The binder covers a patch of the target, a transposase IS204/IS1001/IS1096/IS1165 zinc-finger domain-containing protein, where short helices lie beside an exposed strand. It is a nanobody of 124 residues, numbered sequentially along the chain rather than by an antibody scheme. All structures and binding outcomes here are predictions from modelling, not measurements.

Target sequence: MPAISYRGRAHPYLENKIPTLDDADGLGQFVRAGCGRCKTIRFHRPAEIRELIGQNIHILHLQGRFRCDQCGAKEYMTVEFKTLLAREIPGLVVRELVEVQWVKKPLWRDRRL

Starting binder: EVQLVESGGGLVRAGGSLRLSCAASLRTSDYIIYLMGWFRQDPGKEREFVAAIDWNGDSTSYPDSVKGRFTISKDNARNAVYLQMNNLKPEDTAVYYCAVLLRRRDSNDVILYWGQGTQVTVSS

This is the structural model for those sequences.
């Protein structure tokens, strides 16, 4: 919850300025995840990341969800919501979400009869 | 394309104060600063939001955990943001990261950069 900054409420303008996955999807943008150390770049569709995470999150929290597949680190990751030009899309390699697998993880409770 | 230089961390006793600083150097005019802020992280946990400030307005944001104790401020001319931390508690111990959210001048493209972090340790 944002801190109260004026008249007992968080300032709505600041909360609305931070782009979310749904905002990026609505604009037709891609998520570009780059590793500053390894110089690797991966493109994702925002809607697929949204589906995988299960909630709409702001770009400020998205970096913690990416790890470089070369060095394994999170701390060099950069995240961009990027609009690509029409000429940039043919041949673009996009990391596609094929499926989300669900594993059963039982939760047990003792009940006295 | 962007460098963030953080300073001001250190060791302080509970109840004390520290002021963190972060300056952003933009190597291109294609992007402008949209928002700057501070996050913190304990080992093994996700980064926690601490403070943010609108770069072209006066709006600030804080979580309840630091409200009233921490104040974010900016100096637009120096591309710098500051975090004044008062009445520090041991639970404020963390690595503090400066963050900058850039926006491309002619689009809705945004990119997030992080600083290298500065350690803040609050002893009992």
């Amino acid at each position: 919850m944002p801190a109260i900054s004026y008249r007992g409420r968080a300032h709505p303008y600041l909360e609305n300025k931070i782009p979310t996955l749904d905002d990026a999807d609505g604009l037709g943008q891609f998520v570009r995840a780059g590793c500053g150390r390894c110089k690797t770049i991966r493109f994702h569709r925002p809607a697929e990341i949204r589906e995988l995470i299960g909630q709409n999150i702001h770009i400020l929290h998205l970096q913690g969800r990416f790890r470089c597949d070369q060095c394994g680190a999170k701390e060099y990751m950069t995240v961009e919501f990027k609009t690509l030009l029409a000429r940039e899309i043919p041949g673009l390699v996009v990391r596609e979400l094929v499926e989300v697998q669900w594993v059963k993880k039982p939760l047990w409770r003792d009940r006295r009869l | 394309e962007v460098q963030l230089v953080e300073s001001g961390g250190g060791l302080v006793r509970a109840g004390g104060s520290l002021r963190l600083s972060c300056a952003a150097s933009l190597r291109t005019s294609d992007y402008i600063i949209y928002l700057m802020g501070w996050f913190r992280q304990d080992p093994g946990k996700e980064r926690e939001f601490v403070a943010a400030i609108d770069w072209n307005g006066d709006s600030t944001s804080y979580p309840d955990s630091v409200k009233g104790r921490f104040t974010i401020s900016k100096d637009n001319a120096r591309n710098a943001v500051y975090l004044q931390m008062n009445n520090l508690k041991p639970e404020d111990t963390a690595v503090y990261y400066c963050a900058v959210l850039l926006r491309r001048r002619d689009s809705n493209d945004v990119i997030l950069y992080w600083g290298q972090g500065t350690q803040v340790t609050v002893s009992s």

Initially, the binder's CDR3 loop pairs with the target strand at V79 and F81, while CDR1 and CDR2 meet target L14, K17 and I18. CDR3 and the framework also cover target I59, L60 and Q63. Each candidate carries mutations in the template, the best binder so far, and is compared with it.

## Candidate 1

L35A trims a CDR1 leucine lying against target L14 and I18. In CDR3, D109S replaces an aspartate hydrogen-bonded to target Q29 and T83, and V110G removes a side chain touching target P19, I59 and F81. The binder is predicted to hold the target more loosely than the template does. It docks differently, with A35 against target K17 and the backbone bond to F81 gone. Lost hydrophobic bulk may be responsible, though no single mutation can be blamed.

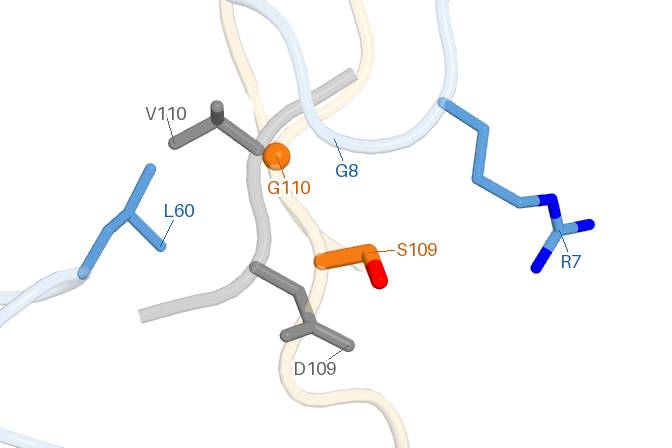
V110G and D109S near target R7, G8 and L60, with the old binder laid onto the new pose, old side chains gray, new ones orange and target residues blue. Throughout, dashed lines are the polar contacts of just the one model drawn; the text follows the consensus of the predictions, so the two can differ.

## Candidate 2

L112R replaces a CDR3 leucine that rests on target I59, L60 and Q63 and pairs its backbone with V79. The computed effect on binding is strongly unfavorable. No reliable pose emerges, plausibly because a long, charged side chain is hard to accommodate against this largely nonpolar patch.

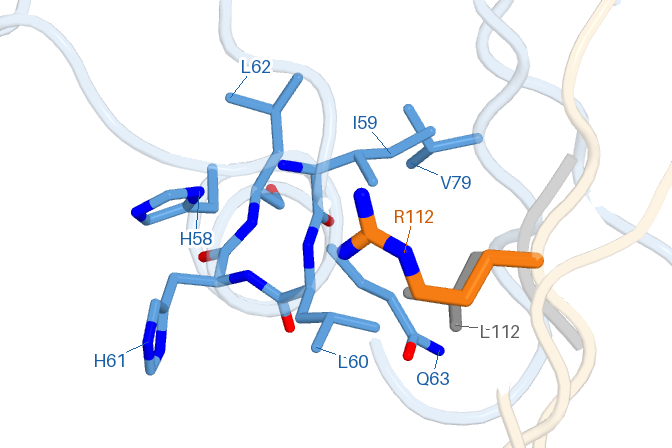
L112R laid onto the earlier pose, near target I59, L60, Q63 and V79.

## Candidate 3

Y31M, S61H and L101R alter one residue in each CDR, the originals contacting target E80, L14 and I59, respectively. Together they sharply lower predicted affinity. The model cannot place the binder with confidence. Charge beside target I59 or crowding at L14 could each contribute.

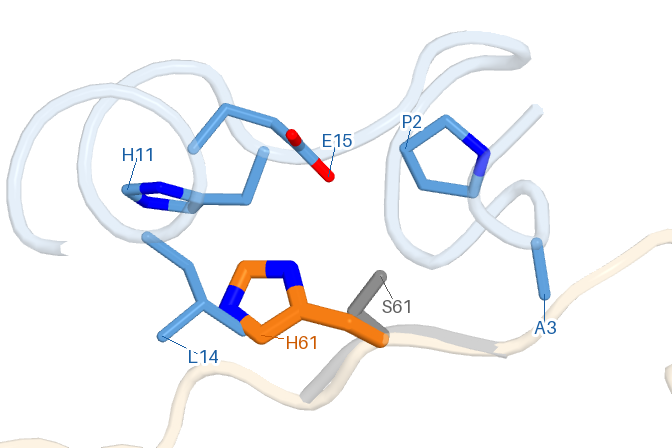
S61H laid onto the earlier pose, near target H11, L14 and E15.

## Candidate 4

L112Q puts a neutral amide in place of the leucine on target I59, L60 and Q63. Predicted binding improves, and this candidate becomes the template. In a shifted pose, Q112 keeps the backbone bond to target V79 and now lies against that residue, while binder W114 gains contact with target L60. Glutamine may suit this partly polar edge because it can pack and hydrogen-bond without arginine's charge or length.

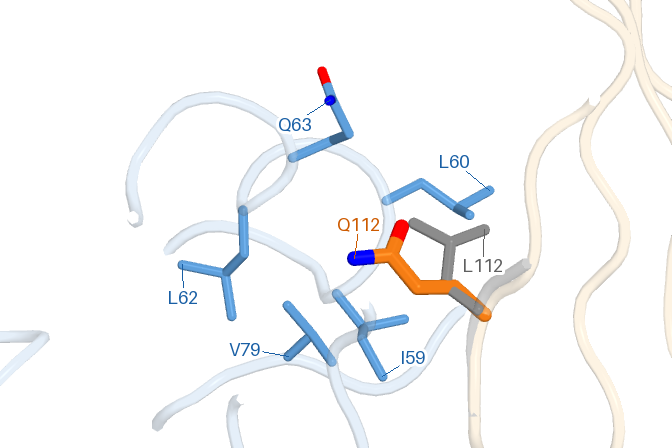
L112Q among target I59, L60, Q63 and V79.

## Candidate 5

Y34A removes a CDR1 ring that touches target K17 and hydrogen-bonds to its backbone. I111N replaces an isoleucine lying on target E80, and Q112L restores the leucine beside target V79. The modelled grip is far weaker than the template's, and the pose is uncertain. Since leucine 112 allowed docking in the starting binder, the other two mutations probably contribute.

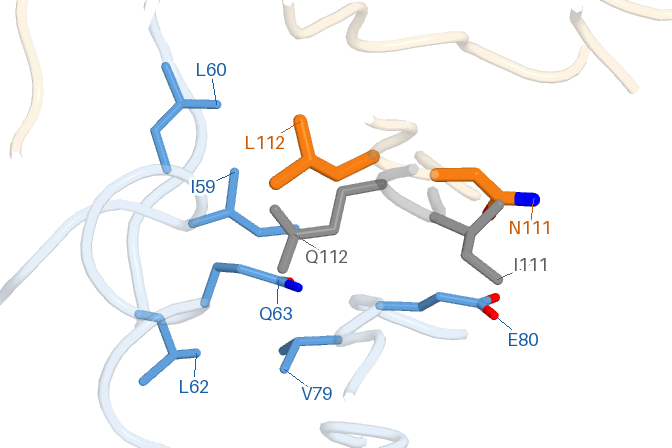
Q112L and I111N near target I59, L60, V79 and E80.

## Candidate 6

A52P and S59L alter CDR2 residues that only graze target L14 and its surroundings, while Y113K replaces a CDR3 tyrosine resting on target T78. The predicted effect is highly unfavorable, with no dependable complex. Proline could distort CDR2, and lysine lacks the tyrosine's flat packing surface, but these effects cannot be separated.

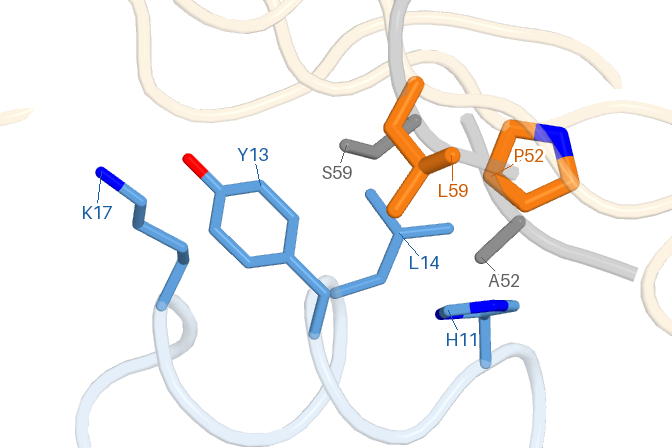
S59L and A52P near target H11, Y13, L14 and K17.

## Candidate 7

Y34K, D109Y and Q112F replace the binder's partners for target K17, for Q29 and T83, and for V79, respectively. Computed affinity falls steeply, and no convincing pose is found. The new lysine may repel target K17, and two added rings may crowd the strand pairing.

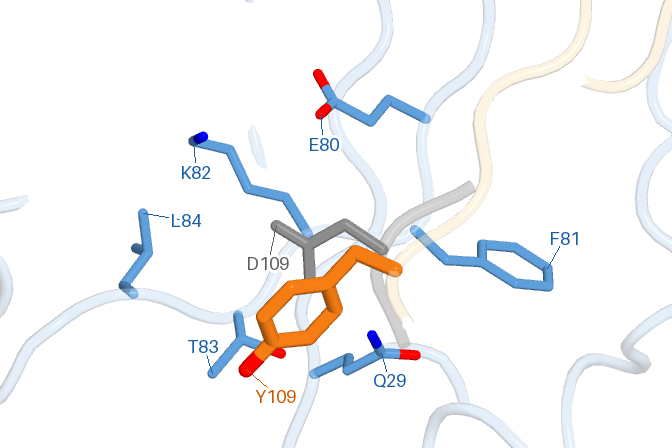
D109Y laid onto the earlier pose, near target Q29, E80, K82 and T83.

## Candidate 8

Y113I exchanges the ring on target T78 for a branched aliphatic side chain. Predicted binding deteriorates greatly. I113 makes no lasting target contact, and binder V110 loses its packing against target F81. Hydrophobicity alone seems insufficient at 113, where a broad ring probably reaches surface that isoleucine cannot.

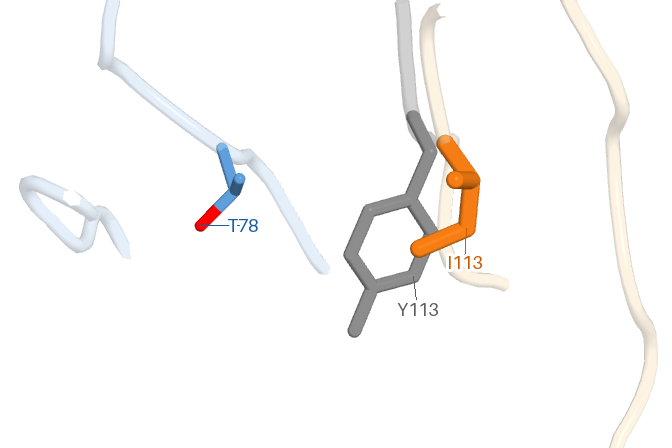
Y113I beside target T78.

## Candidate 9

Y34F removes the hydroxyl from the tyrosine at target K17, S59R enlarges a serine skimming target H11, L14 and K17, and Y113D replaces the ring on target T78. The binder is expected to hold on much more loosely, and its placement is unresolved. Losing the ring at 113 might suffice, so this says little about the hydroxyl at 34.

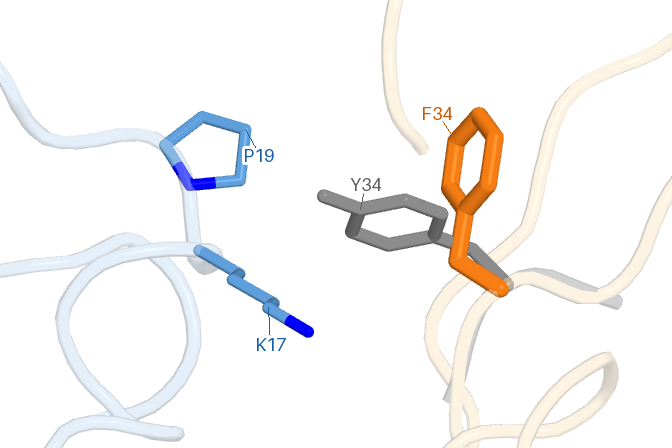
Y34F laid onto the earlier pose, near target K17 and P19.

## Candidate 10

Y31G removes a tyrosine hydrogen-bonded to target E80, T60N alters a CDR2 residue marginally touching target L14, and Y113F takes the hydroxyl off the ring on target T78. The net predicted effect is neutral, and the template stays. Neither G31 nor N60 keeps a steady contact, but F113 still rests on target T78. This suggests that the ring matters more than its hydroxyl, although gains elsewhere, such as binder L101 meeting target L60, could mask a cost.

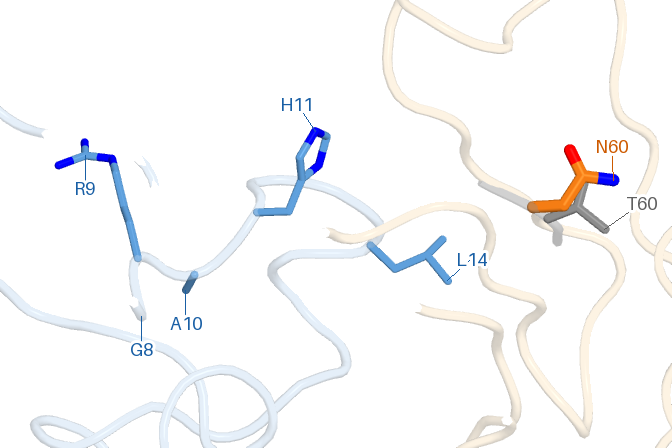
T60N near target R9, A10, H11 and L14.

## Candidate 11

Y31S and Y34N shorten the tyrosines bonded to target E80 and K17, and D109F replaces the aspartate at target Q29 and T83. These changes greatly reduce modelled affinity and leave no trustworthy pose. Because the template tolerated losing Y31 in the previous combination, positions 34 and 109 are the likelier causes.

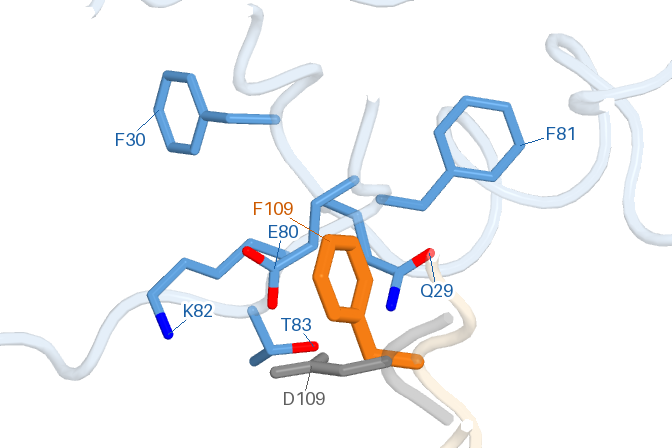
D109F laid onto the earlier pose, near target Q29, E80, K82 and T83.

## Candidate 12

L35A, now on its own, shortens the leucine against target L14 and I18. Binding worsens greatly in the prediction. A35 retains only target I18, and the pose shifts, costing binder D54 its salt bridge to target K17 and binder S61 its contact with target L14. The leucine's bulk appears to seat CDR1 and CDR2 on this helix.

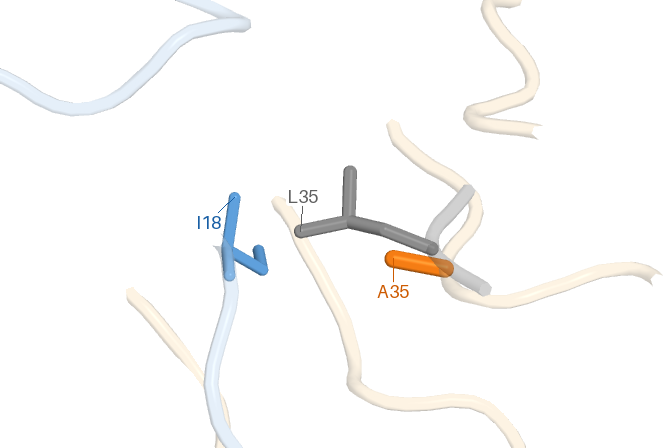
L35A beside target I18, with the old binder laid onto the new pose.

## Candidate 13

I53F enlarges a CDR2 residue brushing target L14, R104N removes a CDR3 positive charge near target K82, and Y113L replaces the ring on target T78. The predicted hold is much looser than the template's. In a shifted pose, F53 and N104 have no stable target partners and L113 scarcely reaches target T78. Any relief of repulsion seems outweighed, perhaps by the missing ring.

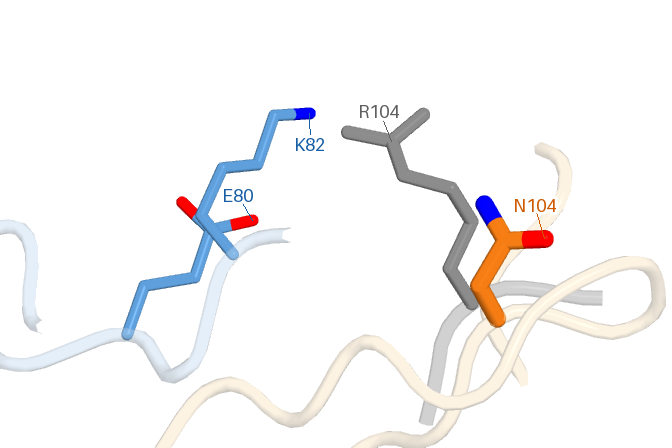
R104N near target E80 and K82.

## Candidate 14

I32R changes a CDR1 residue with no steady target contact, D109N neutralizes the aspartate at target Q29 and T83, and I111F enlarges the residue on target E80. The computed effect is very unfavorable. No credible complex is obtained, so there are no contacts to explain the loss.

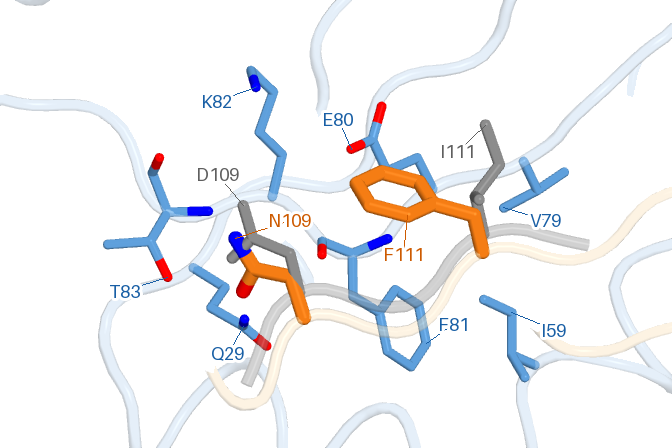
D109N and I111F laid onto the earlier pose, near target Q29, E80, K82 and T83.

## Candidate 15

S59T adds a methyl group to the serine skirting target L14, L101V shortens the leucine on target I59, and V110F enlarges the valine on target P19, I59 and F81. The combination raises predicted affinity and becomes the template. As the pose shifts, binder T59 settles on target Y13 and L14, and V101 touches target I59 and L60. F110 keeps the packing on target P19 and the backbone bond to F81. Binder F49, A52 and A99 gain contacts with target P12, L14 and L60, respectively. A better overall nonpolar fit is plausible, with the credit unassigned.

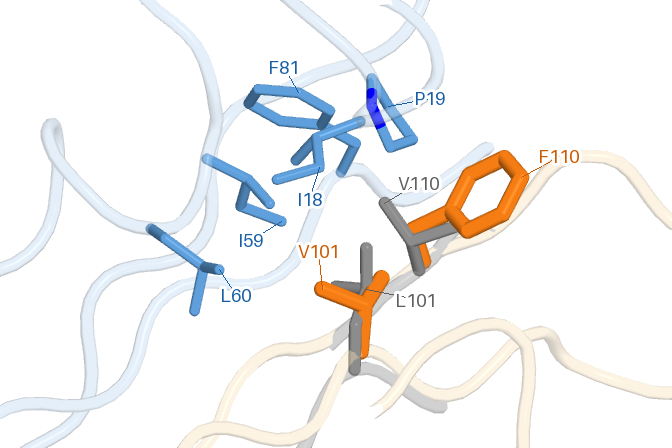
V110F and L101V among target I18, P19, I59, L60 and F81.

## Candidate 16

D109S, this time alone, replaces the aspartate that bonds to target Q29 and T83 but sits close to the like-charged E80. Modelled binding strengthens, and the mutation joins the template. S109 keeps the hydrogen bond to the backbone of target T83, while binder E46 gains a salt bridge to target R7 and binder D54 loses its bridge to K17. Serine probably relieves repulsion while preserving a useful bond. Its presence in candidate 1 shows how a combination can hide a potentially helpful mutation.

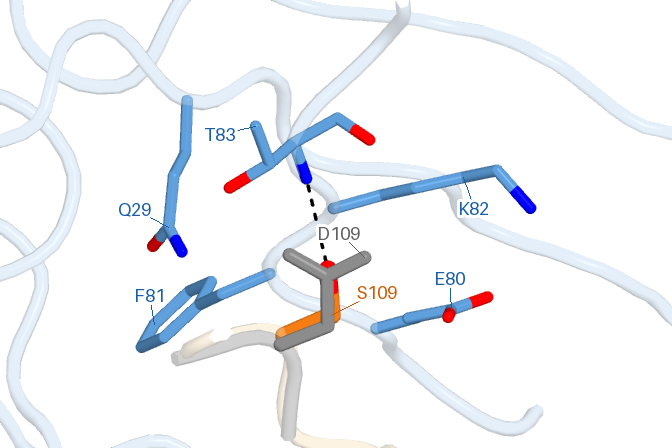
D109S near target Q29, E80, K82 and T83.

## Candidate 17

L35I reshapes the leucine on target L14, D54H replaces a CDR2 aspartate now only grazing that residue, and Y113P replaces the ring on target T78. The binder is predicted to hold far less tightly, with no well-defined pose, so the template stays. Proline both removes the aromatic surface and constrains the backbone beside the strand pairing, making it a suspect, though it is not tested alone.

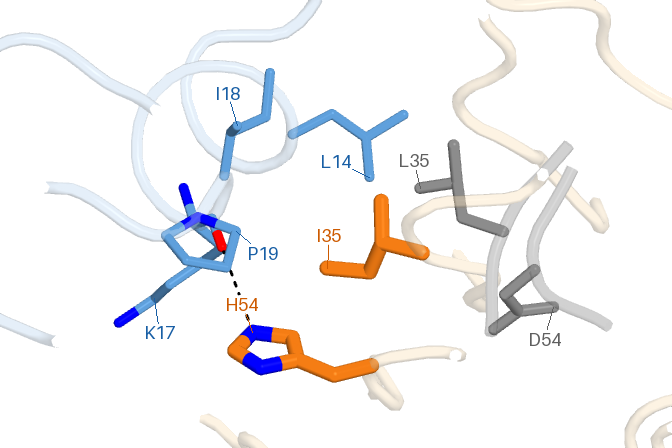
L35I and D54H near target L14, K17, I18 and P19.

## What the target asks of a binder

The best design is candidate 16, which carries S59T, L101V, D109S, V110F and L112Q and is predicted to bind far better than the starting binder, with a confidently modelled interface.

Final binder: EVQLVESGGGLVRAGGSLRLSCAASLRTSDYIIYLMGWFRQDPGKEREFVAAIDWNGDTTSYPDSVKGRFTISKDNARNAVYLQMNNLKPEDTAVYYCAVVLRRRDSNSFIQYWGQGTQVTVSS

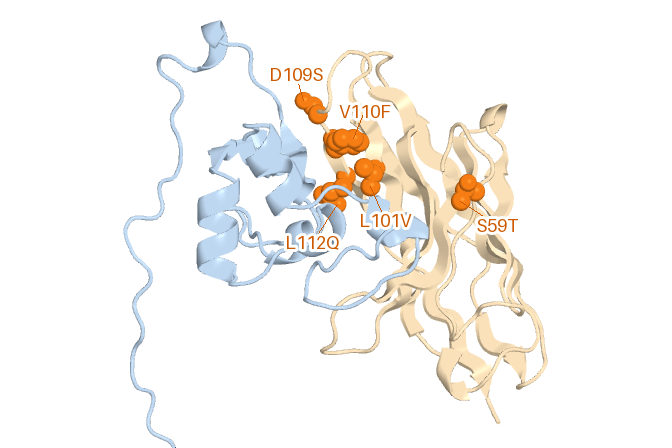
The whole final complex, with the target pale blue, the binder pale orange and side chains that differ from the start as orange spheres.

The predictions favor a CDR3 whose backbone at 110 and 112 pairs with target F81 and V79. Along it, they favor a small neutral hydrogen-bonding residue at 109, a hydrophobic one at 110 against target P19, and an aromatic ring at 113 over target T78. Glutamine is preferred at 112, where it finally packs on target I59, L60, Q63 and V79 and hydrogen-bonds to T78.

On either side, the models favor nonpolar cover: binder L35, A52 and T59 around target L14, and binder F39, A99, V101 and W114 around target L60. Binder Y34 and I111 are reasonable to retain, although they were changed only in combinations. The clearest things to avoid for predicted binding are arginine at 112, alanine at 35, loss of the ring at 113, and aspartate at 109 beside target E80.